Designing a Minibinder for Endonuclease 2

The target was Endonuclease 2 from flowering plants (Mesangiospermae), or possibly one domain of it.

Target sequence: MANQKGLHVVMMIITVWLLYAAPNIHGWGKEGHEIICKIAQTRLDETAAKAVKELLPESAEGDLSSLCLWADRVKFRYHWSSPLHYINTPDACSYQYNRDCKDESGEKGRCVAGAIYNYTTQLLSYKTAASSQSQYNLTEALLFVSHFMGDIHQPLHVSYASDKGGNTIEVHWYTRKANLHHIWDSNIIETAEADLYNSALEGMVDALKKNITTEWADQVKRWETCTKKTACPDIYASEGIQAACDWAYKGVTEGDTLEDEYFYSRLPIVYQRLAQGGVRLAATLNRIFG

Starting binder, 86 residues: SDDEENRRLIPFLRRALPLVNAMMASVRADLAAAKQRLREEKAKHGGKLSAETDEAQYEVDRLKYILKLFRKVKRQIQRDIAEAKS

Here is the predicted structure of the unmutated complex.
């Protein structure tokens, strides 16, 4: 029989060393969250724009996008927030709040949809309380909502528990080793920015804003529709798992090289989800603060 | 037997402890550098939350967490050595 105590200690050492030595990987990459927040900020009405500016720290200089990664960066400080970035589904192309919105211990509401419900509800108190009398940190609530609205629109943040949202599906992105989750977080956007926008993120933001007012104009009203005064994250999550199944997972086998055919066919989906995230973030903030 | 397996562990555990200490020293050096970077970014931004201070704070928090995990590993090794000797 193997020495189980010795093996356990060795595995603990290796696990902690790998956490220390490995590069950190975040949700939507920096660019995705910045794009979403830049789109959203330009769509705020006057009342919501004032509230956002007031809630942002002065060092942000009124720029919401400068802090849209904050929620990823507090995971080690606010360890409880780690499961709030995603939803794990069974191996099925469907989402159900009561079945799926839970953390590893089974506590309900501890997923990105539940987090959006919670923090948008907290933001409702902005209009009814002086900031010094609030029970909530409304700056943090704003930053969480701004980030989590992005996360729920990334299709692999609403996807199979069995492959950890595609993190265990190892492939190549062109010549580089990658996993499927990271491709949807970062690589598609980075390749588009480099190859199609001359490494200028603002070009991509401008193109999406133009499409929002032209190609997607009729769809934007449907995207903004929500029967709640806050947000409708269950709709966004149901769209996410469907996109994960139809586009992210489809045609992918362990060890594949994903390149031009995958990139160009999935890029429009990435564009749409980024635009939807930005439009819906703004609509949510306009309803709450308006 | 469990006693026989425990006695066989002592040489491995004794060698593992200096390794963990060396790993912790590396983490402490990185943490000191990350804390210095955080101080520099805070000075640039008047101590206020910004993208740069947020990124710098993240690295400090990450390395503190890693060090905490290594301390738990170290304590477990020390307990296992003590248990095997009794």
């Amino acid at each position: 029989m193997a020495n189980q105590k010795g093996l356990h200690v060795v595995m603990m050492i290796i696990t902690v060393w790998l956490l220390y030595a490995a590069p950190n990987i975040h949700g939507w990459g920096k660019e995705g969250h910045e794009i979403i927040c830049k789109i959203a900020q330009t769509r705020l009405d006057e009342t919501a724009a004032k509230a956002v500016k007031e809630l942002l720290p002065e060092s942000a200089e009124g720029d919401l996008s400068s802090l849209c990664l904050w929620a990823d960066r507090v995971k080690f400080r606010y360890h409880w927030s780690s499961p709030l970035h995603y939803i794990n589904t069974p191996d099925a192309c469907s989402y159900q709040y009561n079945r799926d919105c839970k953390d590893e211990s089974g506590e309900k509401g501890r997923c990105v949809a539940g987090a959006i419900y919670n923090y948008t509800t907290q933001l409702l108190s902005y209009k009814t309380a002086a900031s010094s009398q609030s029970q909530y940190n409304l700056t943090e609530a704003l930053l969480f909502v701004s980030h989590f609205m992005g996360d729920i629109h990334q299709p692999l943040h609403v996807s199979y528990a069995s492959d950890k949202g595609g993190n265990t599906i190892e492939v190549h992105w062109y010549t580089r080793k990658a996993n499927l989750h990271h491709i949807w977080d970062s690589n598609i956007i980075e390749t588009a920015e480099a190859d199609l926008y001359n490494s200028a993120l603002e070009g991509m933001v401008d193109a999406l804003k133009k499409n929002i007012t032209t190609e997607w104009a009729d769809q934007v009203k449907r995207w903004e529709t929500c029967t709640k005064k806050t947000a409708c994250p269950d709709i966004y999550a149901s769209e996410g798992i469907q996109a994960a199944c139809d586009w992210a997972y489809k045609g992918v086998t362990e060890g594949d090289t994903l390149e031009d055919e995958y990139f160009y066919s999935r890029l429009p989906i990435v564009y749409q989800r980024l635009a939807q995230g930005g439009v819906r973030l703004a609509a949510t903030l306009n309803r709450i603060f308006g | 037997s469990d006693d026989e397996e425990n006695r066989r562990l002592i040489p491995f555990l004794r060698r593992a402890l200096p390794l963990v200490n060396a790993m912790m020293a590396s983490v402490r050096a990185d943490l000191a550098a990350a804390k210095q970077r955080l101080r520099e970014e805070k000075a640039k931004h008047g101590g206020k939350l910004s993208a740069e201070t947020d990124e710098a704070q993240y690295e400090v928090d990450r390395l503190k967490y890693i060090l905490k995990l290594f301390r738990k590993v170290k304590r477990q090794i020390q307990r296992d050595i003590a248990e095997a000797k009794s």

The design began as two helices joined by a loop, and both helices lay against a largely hydrophobic stretch of target helix running from Lys5 to Tyr20. The binder's second helix also reached target Trp70, Arg73, Phe76 and Arg77, while its loop met Pro57 through Ser59. All structures and effects on binding described here were computed by a prediction model, not measured. Each round was compared with the template, the best design up to that point.

Round 1. A16L left the modelled interface about as good as before. In the binder's first helix, Leu16 packed against target Ile13, which alanine had only grazed. Binder Val73 also reached Ile13, but Leu9 lost target Lys5, so gains and losses may have cancelled.

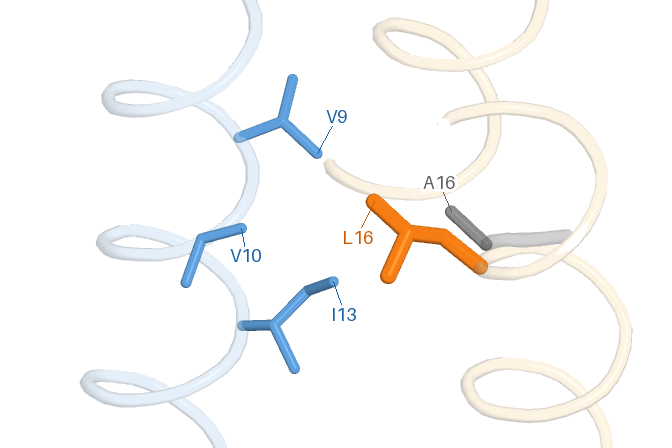
A16L near target Val9, Val10 and Ile13, with the old side chain gray, the new one orange and target residues blue. Here and below, any dashes link polar atoms that lie close in one sampled model; some don't hold up in repeat predictions, and the text doesn't count them.

Round 2. N6D, E55L and I66L together were expected to hurt binding. Asp6 formed a salt bridge with target Lys5, and Leu66 kept isoleucine's contacts with target Leu19 and Tyr20. Leu55, however, nearly lost target Arg73. Removing an acid beside that arginine may have been costly, though no mutation was tested alone.

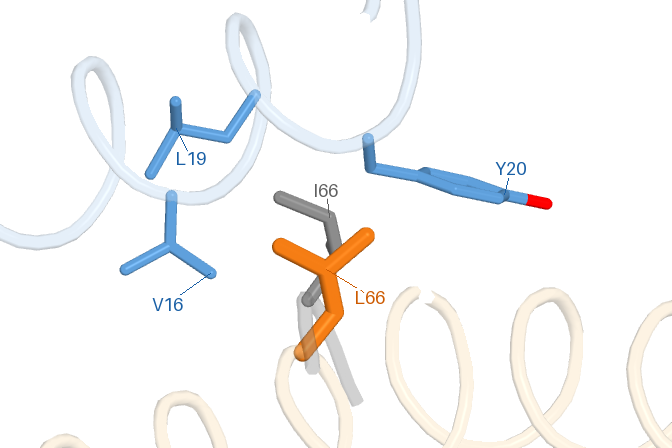
I66L beside target Val16, Leu19 and Tyr20.

Round 3. With A16S, M23Q and Y58L, the modelled interface deteriorated. Ser16 remained marginal, and Gln23 replaced methionine's packing on target Ile13 and Trp17 with a hydrogen bond to Trp17. Leu58 kept target Arg73 but exchanged Phe76 for Asp72, while binder Leu49 and Asp54 also lost contacts. Reduced hydrophobic packing was a plausible cause.

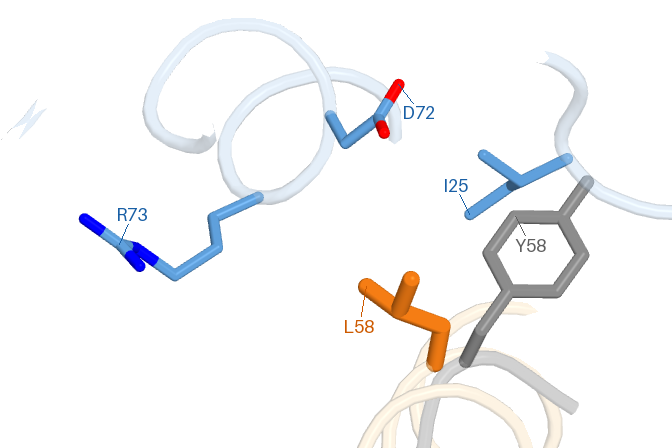
Y58L near target Ile25, Asp72 and Arg73, with the old binder overlaid on the new pose.

Round 4. S50Q made no appreciable difference to predicted binding. This loop residue went from brushing target Ser59 and Leu67 to brushing Lys30 and Glu31. Binder Asp54 gained target Lys30, but Leu49 lost its hold on Ser59 and Leu67, and binder Glu52 approached the like-charged target Glu190.

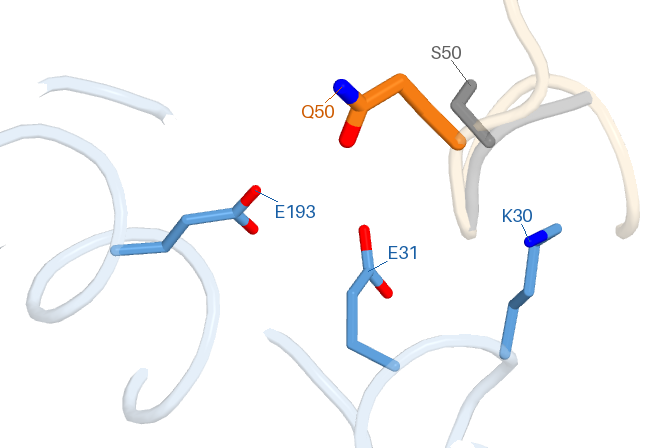
S50Q near target Lys30, Glu31 and Glu193, with the old binder overlaid on the new pose.

Round 5. V27I, E55D and I66A made the design far less likely to bind, by the model. No reliable pose emerged, so new contacts could not be read. Binder Ile66 had covered target Leu19 and Tyr20, and alanine might have left a cavity there. Disturbing Val27 against target Tyr20 or Glu55 against Arg73 could also have contributed.

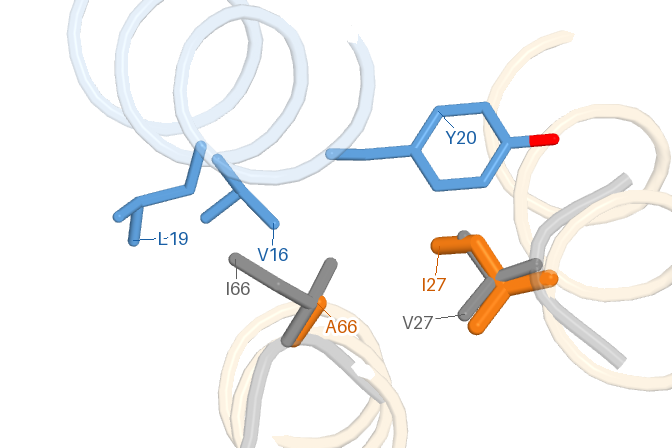
I66A and V27I with target Val16, Leu19 and Tyr20.

Round 6. N6M had a neutral predicted effect. Methionine lay against target Lys5, which asparagine had scarcely reached, but this extra packing at the edge of the site apparently added little.

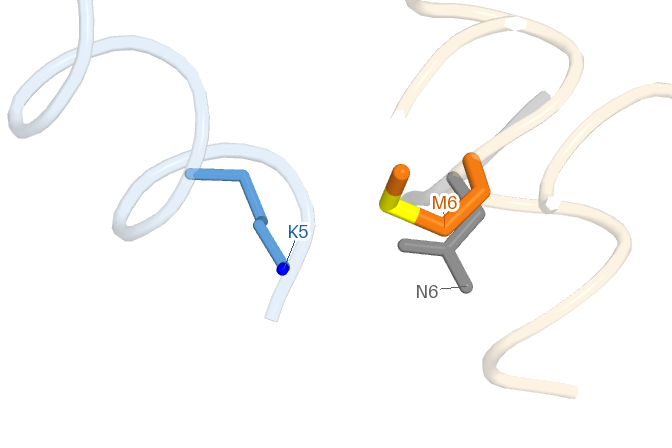
N6M beside target Lys5.

Round 7. After Y58W, the modelled interface held steady. Tryptophan packed on target Arg73 and Phe76 as tyrosine had, and binder Arg62 picked up target Pro23. Either aromatic ring seemed to suit this surface.

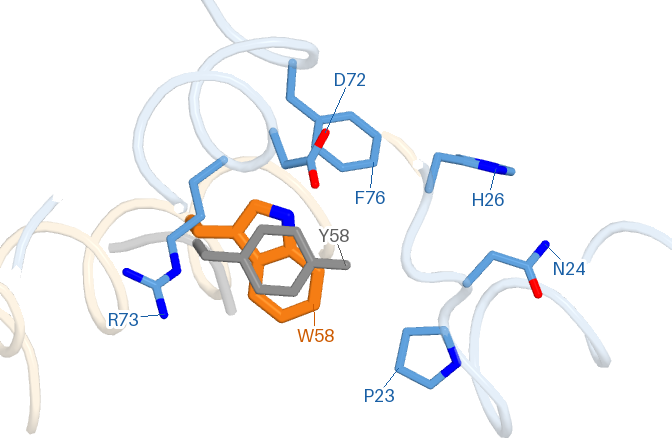
Y58W among target Pro23, Asn24, His26, Asp72, Arg73 and Phe76.

Round 8. A51I, V60I and Y65F left the design about as likely to bind, by the model. Ile51 packed on target Lys30 and Leu69, where alanine had made only glancing contacts nearby. Position 60 still had no consistent partner, and Phe65 kept target Phe76 without tyrosine's hydroxyl. The binder's loop gained contacts, perhaps offset by Asp54 and Glu55 losing their packing on target Trp70 and Arg73, respectively.

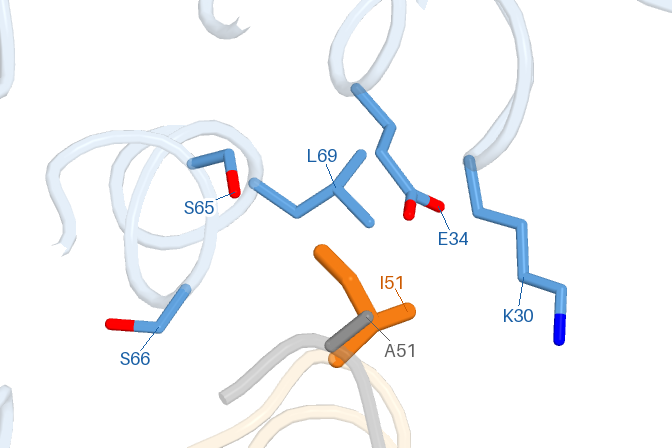
A51I near target Lys30, Glu34, Ser65, Ser66 and Leu69, with the old binder overlaid on the new pose.

Round 9. The modelled interface deteriorated under A51S, R62I and I77L. Ser51 stayed peripheral. Ile62 still met target Phe76 but could not supply arginine's hydrogen bond to the backbone of target Tyr20, and Leu77 largely slipped off target Val9. Either loss might have explained the decline.

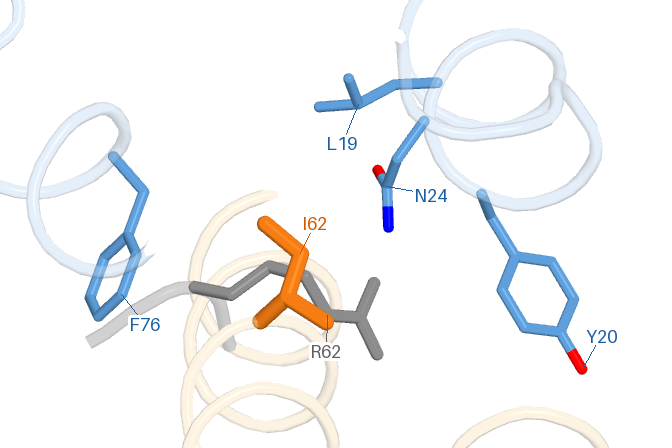
R62I near target Leu19, Tyr20, Asn24 and Phe76.

Round 10. K48H was expected neither to help nor to hurt. In the binder's loop, lysine had formed a salt bridge with target Glu58 and packed on Ser59, whereas histidine made no lasting contact. The salt bridge therefore seemed dispensable.

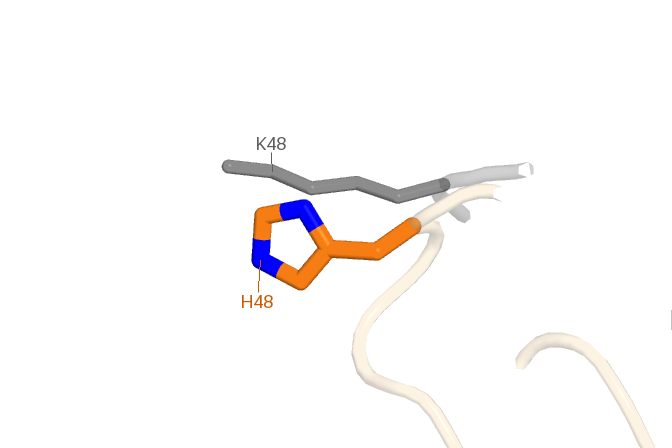
K48H, with the old binder overlaid on the new pose and no target residue close enough to draw.

Round 11. K48Q made the design far more likely to bind, by the model, and gave a new template. Glutamine gave up the salt bridge, kept the packing on target Ser59 and hydrogen-bonded to that residue's backbone. Its neutral amide may have anchored the loop more precisely, although so small a change in contacts did not fully explain so large a gain.

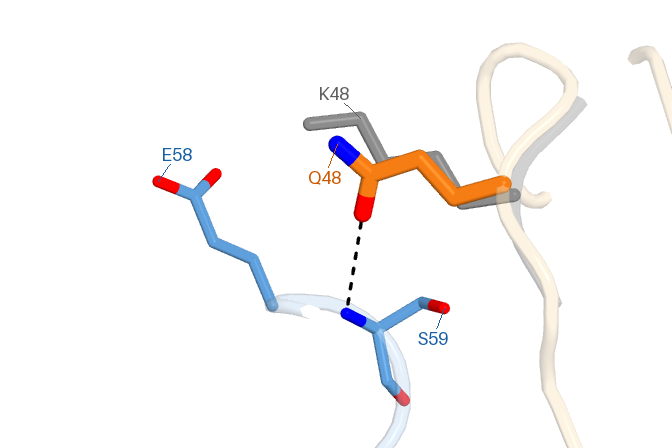
K48Q beside target Glu58 and Ser59.

Round 12. V27F, Q48D and I77V were expected to hurt badly. Asp48 hydrogen-bonded to target Ser59 and the Glu58 backbone, but placed a negative charge beside that glutamate. Val77 kept target Val9, though binder Phe12 lost it. Phe27 still packed on target Tyr20, yet binder Ser26 lost its hydrogen bond and Asp30 its packing there, suggesting crowding. The causes could not be separated, but extra loop hydrogen bonds did not rescue the combination.

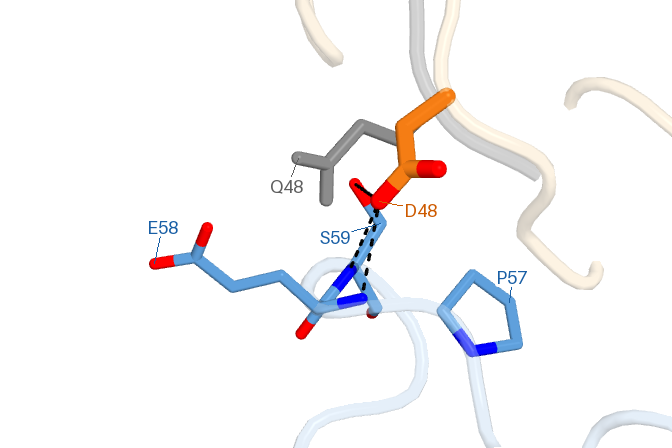
Q48D beside target Pro57, Glu58 and Ser59.

Round 13. D80Y improved the modelled interface and was carried forward. Near the end of the binder's second helix, aspartate had hardly reached target Lys5 and Val9. Tyrosine packed on both and hydrogen-bonded to target His8, so a ring with a polar tip appeared to suit this mixed patch. Binder Leu13 also replaced Phe12 against Val9.

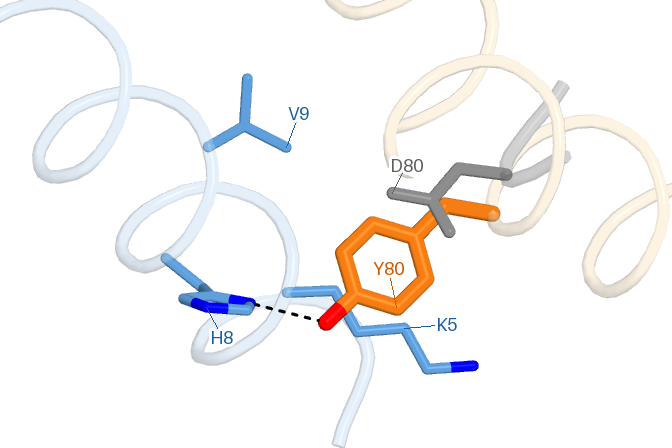
D80Y with target Lys5, His8 and Val9.

Round 14. R7A, A16L and D54M together were expected to help, and all were kept. Position 7 had no regular target contact before or after, while Leu16 packed on target Val9 and Ile13. Met54 lost aspartate's salt bridge with target Arg73 but extended its packing from Trp70 and Arg73 to Leu67 and Leu69. Binder Val73 and Gln76 also gained target Ile13 and His8, respectively. Methionine's fit to a hydrophobic patch was a plausible explanation, since A16L alone had been neutral on the starting template, but it was never isolated.

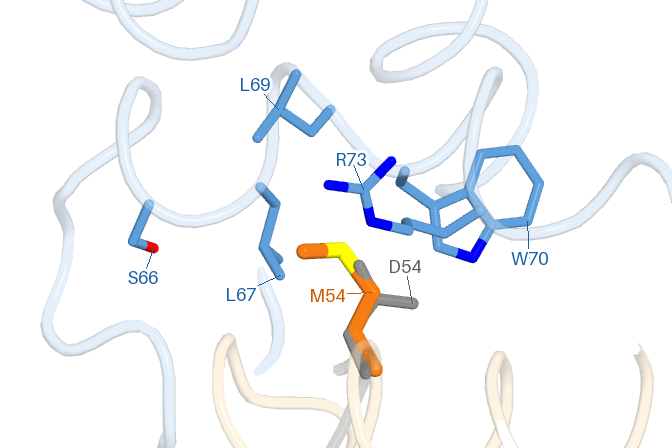
D54M among target Ser66, Leu67, Leu69, Trp70 and Arg73.

This last template was the best design overall, carrying R7A, A16L, K48Q, D54M and D80Y. Its interface was confidently predicted, and by the model it was far more likely to bind than the start.

Final sequence: SDDEENARLIPFLRRLLPLVNAMMASVRADLAAAKQRLREEKAKHGGQLSAETMEAQYEVDRLKYILKLFRKVKRQIQRYIAEAKS

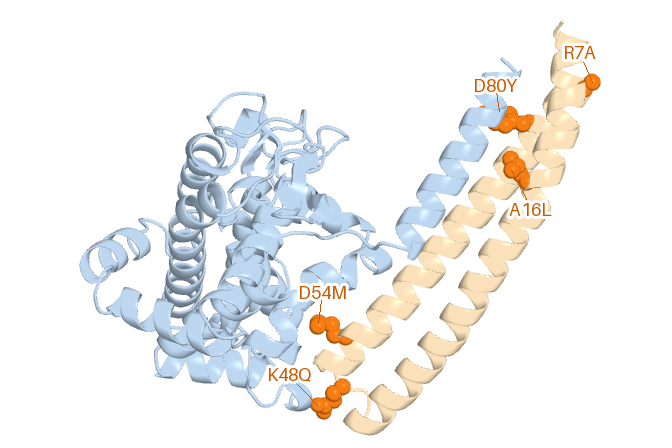
The final complex, with the target pale blue, the binder pale orange and side chains changed from the start as orange spheres.

The predictions favored hydrophobic cover for the target helix from Val9 to Tyr20, supplied by binder Leu13, Leu16, Val20, Met23, Val27, Ile66, Phe70, Val73 and Ile77. Against target Arg73 and Phe76, they favored keeping Glu55, aromatic rings at 58 and 65, and Arg62, which also reached the Tyr20 backbone. The clearest individual gains came from a neutral amide at binder position 48, facing target Ser59, and tyrosine at 80, facing Lys5, His8 and Val9. A flexible hydrophobic residue at 54 appeared to suit target Leu67, Leu69 and Trp70.

The warnings were less certain because they came from combined mutations. The predictions argued against shrinking binder Ile66, enlarging Val27, making Met23 polar, removing Arg62 or placing an acid at 48. Added contacts at the margins, as at position 6, did not by themselves raise predicted binding.